Interviewer: The target is YtxJ, a bacillithiol system redox-active protein from Bacillaceae: MELLTTKEAFEQAVKNNASLVLLKHSLTCPISSKAKRQFVKFHENHEVPSYIIHIQENRDLSDYVAEYFGIKHESPQVFLIKNGEVIFDASHWNVTAKKLEKVVQ

The starting binder is a nanobody: QVQLQESGGGLVQPGGSLRLSCAASGFRFSHYWMYWVRQAPEKGLEWVSTINYDGSRKYYADSVKGRFTVSRDNAKNTLYLQMNSLKPEDAAQYYCAKGTYPGGRLTGYYRGQGTQVTVSS

Computed backbone of the complex, before any changes:
């Protein structure tokens, strides 16, 4: 599980991995803390490269990701990305290991 | 599963109008930018129009600017393209698309099967 802090690292993560999961996480939000626990639970049970952006520390990266994928920013927010394309996203209470497991195949 | 289904194509005379629709399902439509692209016979895909998730920003290829209007209804998960003053060069298979658009290029996308627009000469 790896923290992303730059646009270049984000782009390399997308280019170098056929499948990856990315969590936008707010360090100060209880909903985001629950989302992170669900994201970690998913990662422990699956061999999918997993990345985190800390939103408030990396606001410009978080905004760049929203523009990169053409998707509205939310917090917390998770993406499942395959071959450079977001095939699933979820936000807030919907960031769960179960939902990620349904789409990871 | 992402699904996009275009409709509303047909045969029109030059100067005529058509309204295309794209029904979307399998993703949070109201959160995604959407795109119209087209393909004439034996040609590559040409970008036509882009609309952001809430419709506050709309973009058009120079060849259609002033004649085409993109819109969306997030309550109905539907994307639209109003085509006015149609020209023979607008004849193509039209697709709506959901995809990755870094730096103004559509690099990864889903699209439907398309809808045919034919403009009689």

How does it sit?

Designer: Every structure and outcome here is a model's prediction, plausible but not verified by measurement. Numbering runs sequentially along each chain, with no antibody scheme.

CDR1 dominates, lying along a target loop. Binder H31 and W33 form backbone hydrogen bonds with target K72 and G70, respectively. Binder Y32 rests against target I71 and D89, while binder R28 forms salt bridges with target E74 and D89.

Interviewer: What does H31R/T100Y/P102F do to the binder?

Designer: H31 touches target K72 and E74, T100 grazes target Y68 and F69, and P102 has no regular partner. Predicted binding is far weaker, with no reliable placement. No single substitution can be blamed.

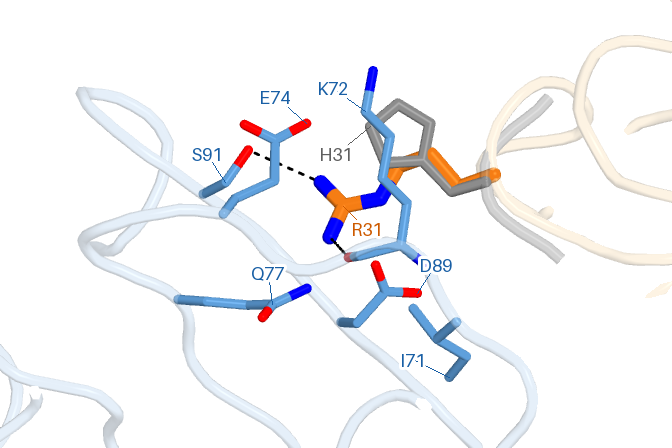
H31R near target K72 and E74, with the old side chain gray, the new one orange and target residues blue. In every panel, a dashed line is a polar contact in that particular model; the text counts only contacts that most of the models share.

Interviewer: And R28Y?

Designer: Besides its two salt bridges, R28 hydrogen-bonds to target S91. The substitution is computed to be strongly unfavorable. The pose becomes uncertain, probably because this acidic patch favors a positive charge.

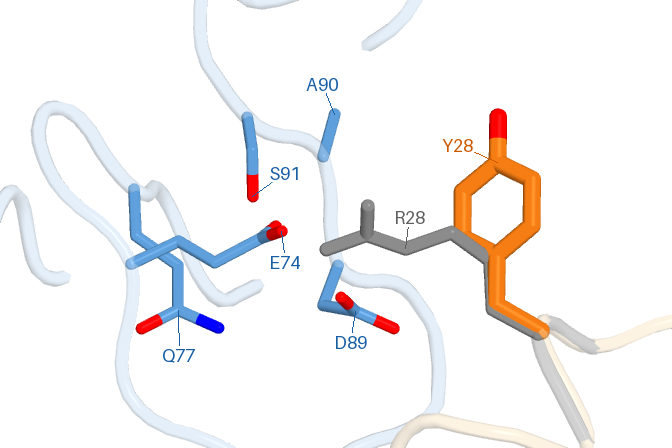
R28Y, overlaid on the earlier pose, near target E74, D89 and S91.

Interviewer: What about R28K/H31M/Y53W?

Designer: R28 pairs with those acids, H31 hydrogen-bonds to target E74, and Y53 in CDR2 touches only target K72. The modelled interface improves, making this the running best. K28 keeps just the E74 bridge, and M31 loses the E74 hydrogen bond but keeps its packing and backbone bond. W53 spreads across target A66, G70, I71 and K72. Its larger ring plausibly helps, though this step cannot separate the three substitutions.

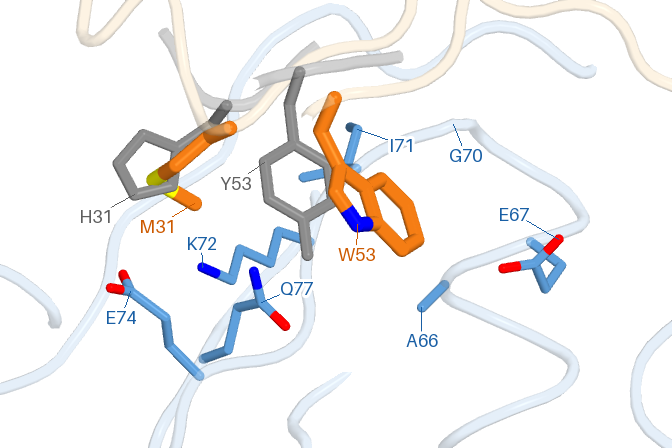
H31M and Y53W near target A66, G70, I71, K72 and E74.

Interviewer: From there, M31H/Y32R/W53Y?

Designer: M31 and W53 cover the target loop, and Y32 hydrogen-bonds to target D89. By the model, this variant is much less likely to bind, and it finds no convincing pose. Two substitutions restore starting residues, so suspicion falls on Y32R, without proof.

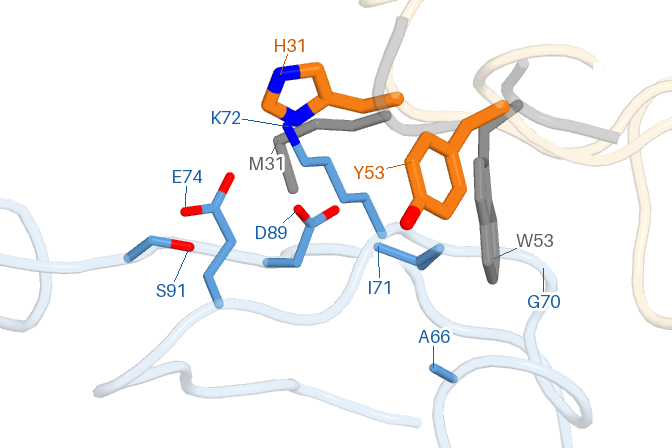
M31H and W53Y near target A66, I71, K72 and E74.

Interviewer: How does Y110H fare?

Designer: Y110 in CDR3 touches target E85 in the starting design but has no lasting contact in the running best. The substitution is predicted to be neutral and is not kept. Histidine finds no partner either, and a hydrogen bond from binder T107 to target E85 disappears, apparently at little cost.

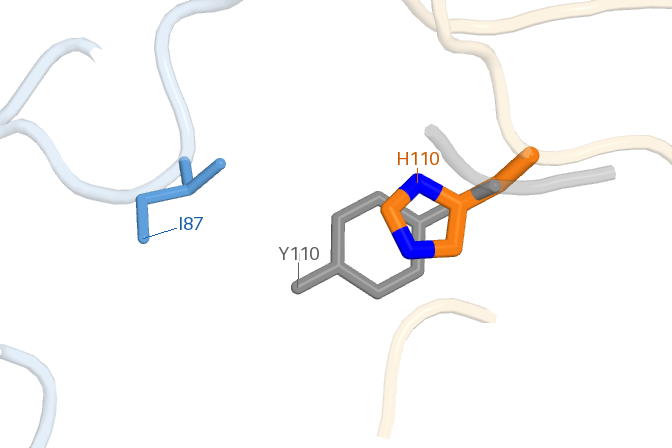
Y110H near target I87.

Interviewer: And R57H?

Designer: R57 in CDR2 forms a salt bridge with E67 on a target helix. Predicted binding is about the same, and arginine stays. Histidine loses the contact, which suggests the bridge contributes little, perhaps because water competes for both charges.

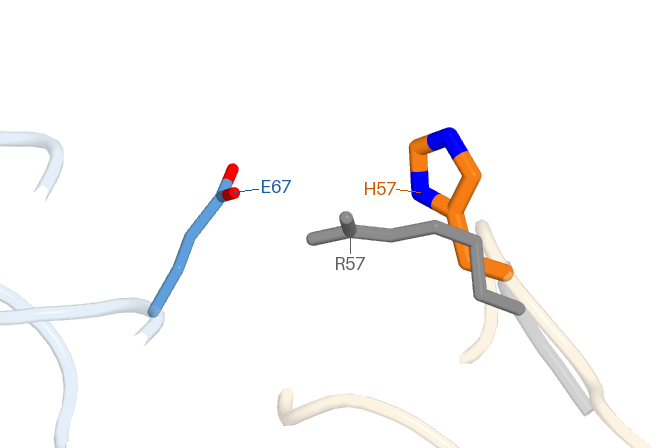
R57H near target E67.

Interviewer: What happens with T100E?

Designer: T100 in CDR3 now nestles against target F69, E85 and V86. The modelled interface deteriorates sharply, leaving no dependable pose. A carboxylate would likely be repelled by E85 and poorly hydrated beside the two hydrophobic residues.

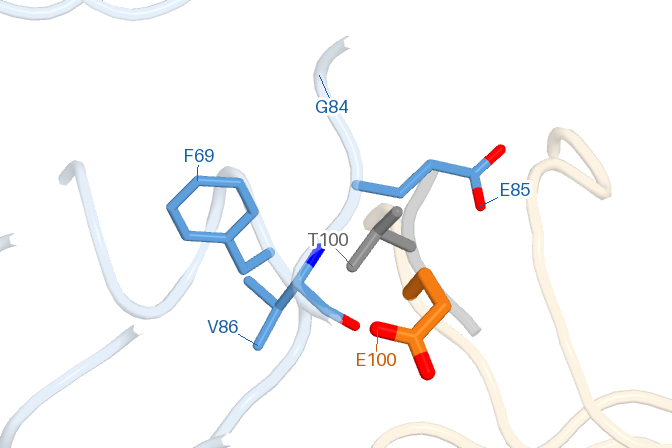
T100E near target F69, E85 and V86.

Interviewer: And the step M31H/W53Y/Y101Q?

Designer: M31 and W53 both meet target K72, while Y101 brushes target Y68. The combination is computed to be unfavorable. Q101 gains a backbone bond with Y68, but H31 and Y53 touch only K72. Binder K28 loses its salt bridge, Y32 its packing against target D89, and T107 its bond to target E85. The thinner coverage of the loop may outweigh the gain.

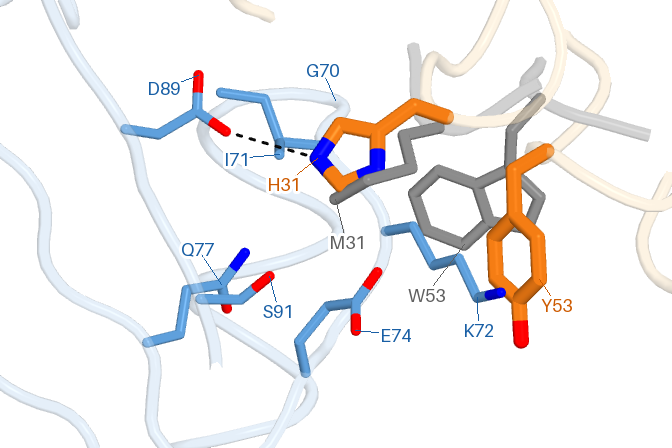
M31H and W53Y near target G70, I71, K72 and E74.

Interviewer: What about M31D?

Designer: M31 lies against target K72 and E74. Aspartate is predicted to be highly deleterious, and the binder cannot be placed with confidence. Repulsion from E74 is a likely cause, despite the nearby lysine.

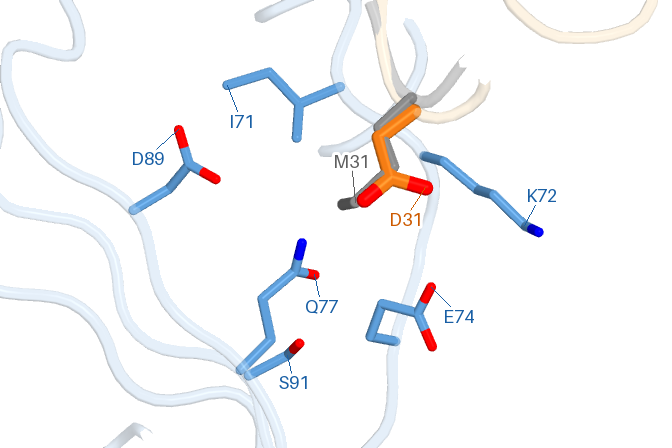
M31D near target K72, E74 and D89.

Interviewer: And Y101R?

Designer: Y101 only skims target Y68. Predicted binding is stronger, and this becomes the running best. R101 hydrogen-bonds to the backbone of target E67, and both packs against target F69 and pairs with its backbone, although binder T107 loses its bond to target E85. Arginine may suit this spot because a helix's C-terminal end exposes carbonyl oxygens that welcome a positive donor.

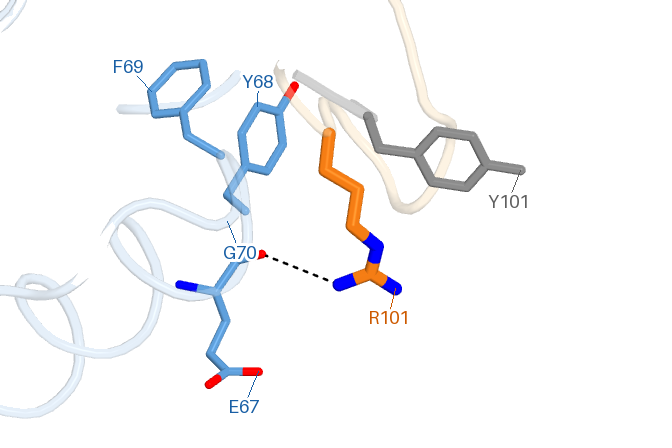
Y101R near target E67, Y68, F69 and G70.

Interviewer: What does W33L do?

Designer: W33 covers target G70 and bonds to its backbone. The substitution is computed to be very unfavorable. Leucine keeps both contacts, so these do not explain the result. Elsewhere, binder Y32 and R101 lose packing and R57 loses its bridge, hinting that the bulky ring supports its neighbors.

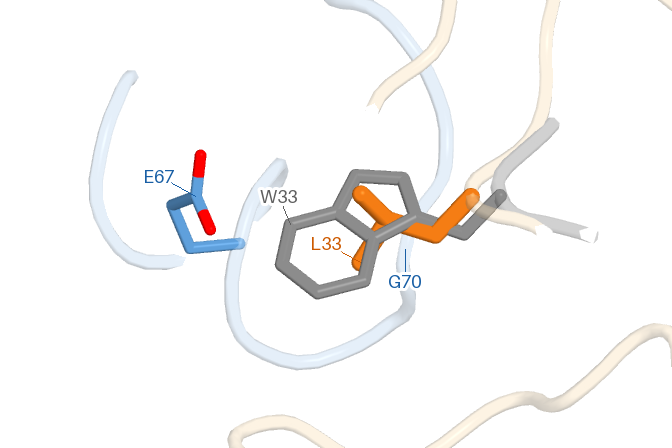
W33L near target E67 and G70.

Interviewer: How about K28Y/G103V/G108H?

Designer: K28 pairs with target E74, while G103 and G108 lightly touch target Y68 and E85, respectively. This design is less likely to bind, by the model. H108 packs against target E85 and I87, and both it and binder T107 hydrogen-bond to E85. However, Y28 and V103 lack stable partners, and R101 loses its packing. Removing the charge at 28 may again be the cost.

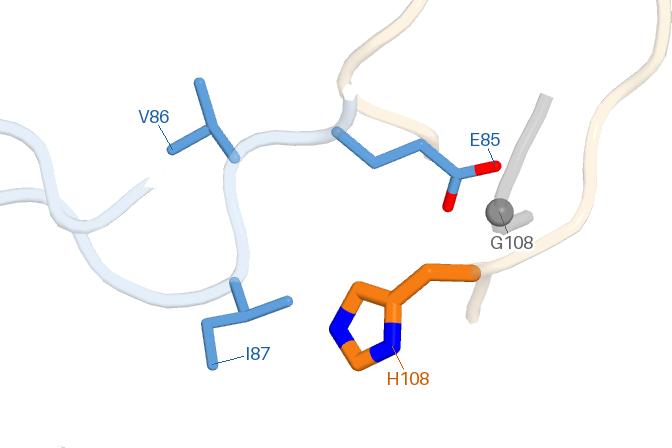
G108H near target E85, V86 and I87.

Interviewer: And Y32H?

Designer: Y32 packs against target I71 and D89 and hydrogen-bonds to the latter. Predicted binding is much weaker. Histidine retains only I71, probably being too short to reach the aspartate, and binder R101 stops packing against target F69.

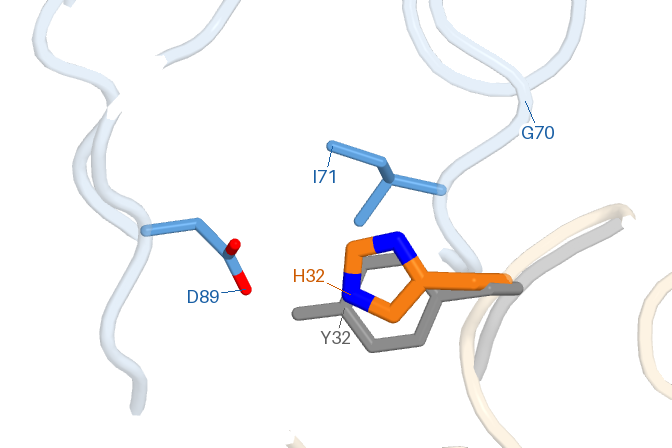
Y32H near target I71 and D89.

Interviewer: What comes of W53F/T100L/T107I?

Designer: W53 spans target A66 and the loop, T100 rests on target V86, and T107 grazes target E85. The modelled interface deteriorates greatly. The binder shifts, with F53 touching only target K72, L100 just brushing target Y68, and I107 unengaged. Binder Y32 loses some packing and R57 its bridge. A smaller ring at 53 or extra bulk at 100 could be responsible.

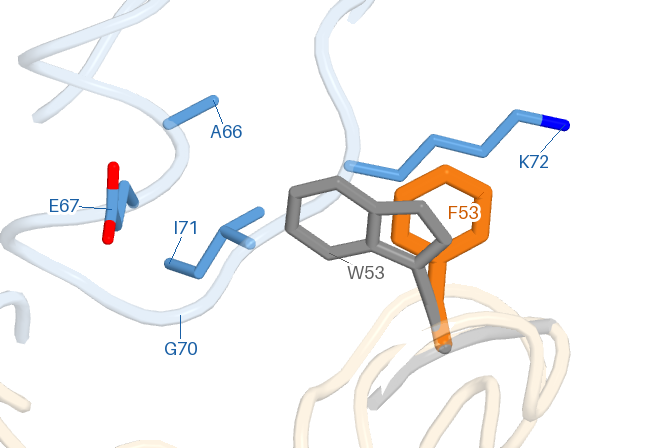
W53F near target A66, G70, I71 and K72.

Interviewer: And Y32R/W53Y/G108N?

Designer: Y32 holds target I71 and D89, W53 covers the loop, and G108 scarcely meets target E85. The step is predicted to be strongly deleterious. In a shifted pose, R32 forms a salt bridge with D89, Y53 reaches only target K72, and N108 makes glancing contacts. Binder W33 and T100 gain packing while R101 loses it. The new contacts apparently cannot replace those of the two original rings.

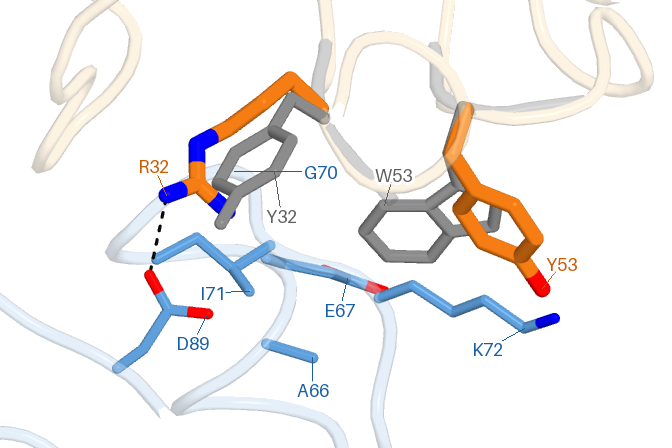
Y32R and W53Y near target I71, K72 and D89.

Interviewer: What about Y32R/W53I/P102W?

Designer: Y32 and W53 start from those same contacts, and P102 now leans on target Y68. The model makes binding far less likely and settles on no trustworthy pose. Losing two aromatic rings beside the loop may be enough, but the part played by P102W is unresolved.

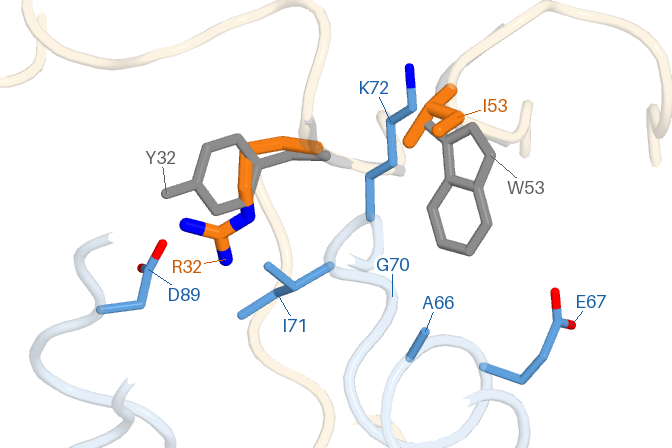
W53I and Y32R, overlaid on the earlier pose, near target A66, I71, K72 and D89.

Interviewer: And Y32R alone?

Designer: This replaces the ring against target I71 and the hydroxyl near target D89. It is computed to be highly unfavorable. Arginine still touches I71 and forms a salt bridge with D89, while binder R101 loses its packing against target F69. The site seems to need tyrosine's rigid shape more than a complementary charge.

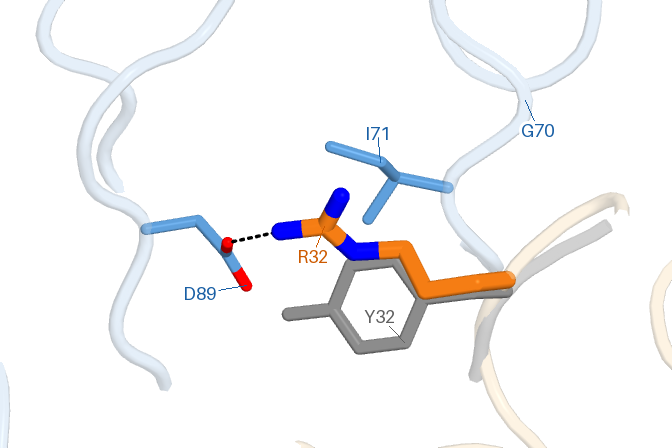
Y32R near target G70, I71 and D89.

Interviewer: Which design is best overall?

Designer: The one carrying R28K/H31M/Y53W/Y101R, whose predicted binding is far stronger than the starting design's, with a confidently modelled interface: QVQLQESGGGLVQPGGSLRLSCAASGFKFSMYWMYWVRQAPEKGLEWVSTINWDGSRKYYADSVKGRFTVSRDNAKNTLYLQMNSLKPEDAAQYYCAKGTRPGGRLTGYYRGQGTQVTVSS

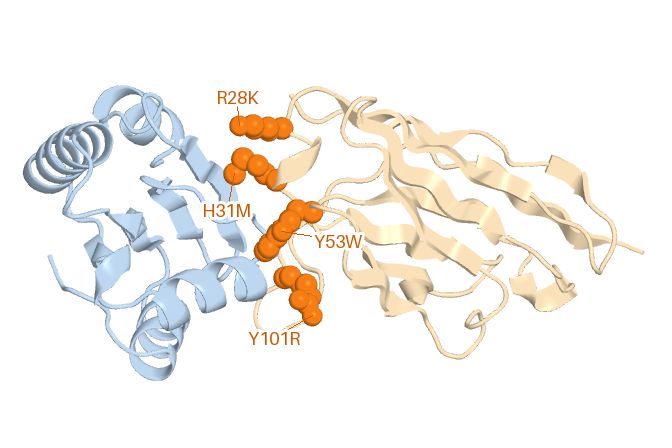
The final complex, with the target pale blue, the binder pale orange and the side chains of R28K/H31M/Y53W/Y101R as orange spheres.

Interviewer: So what does this target want from a binder?

Designer: The predictions favor backbone pairing with target F69, G70 and K72, surrounded by well-fitted side chains. On the binder, single substitutions support tyrosine at 32 to reach target D89, tryptophan at 33 over target G70, arginine at 101 by the helix end, and a positive residue at 28 facing target E74. Tryptophan at 53 and methionine at 31 also appear favored for covering the loop, though their benefit shows only in combination. Positions 57 and 110 look more tolerant.

The predictions argue against acidic residues at binder positions 31 and 100, both beside target glutamates, and against shrinking the central aromatics or trading Y32's fit for a salt bridge.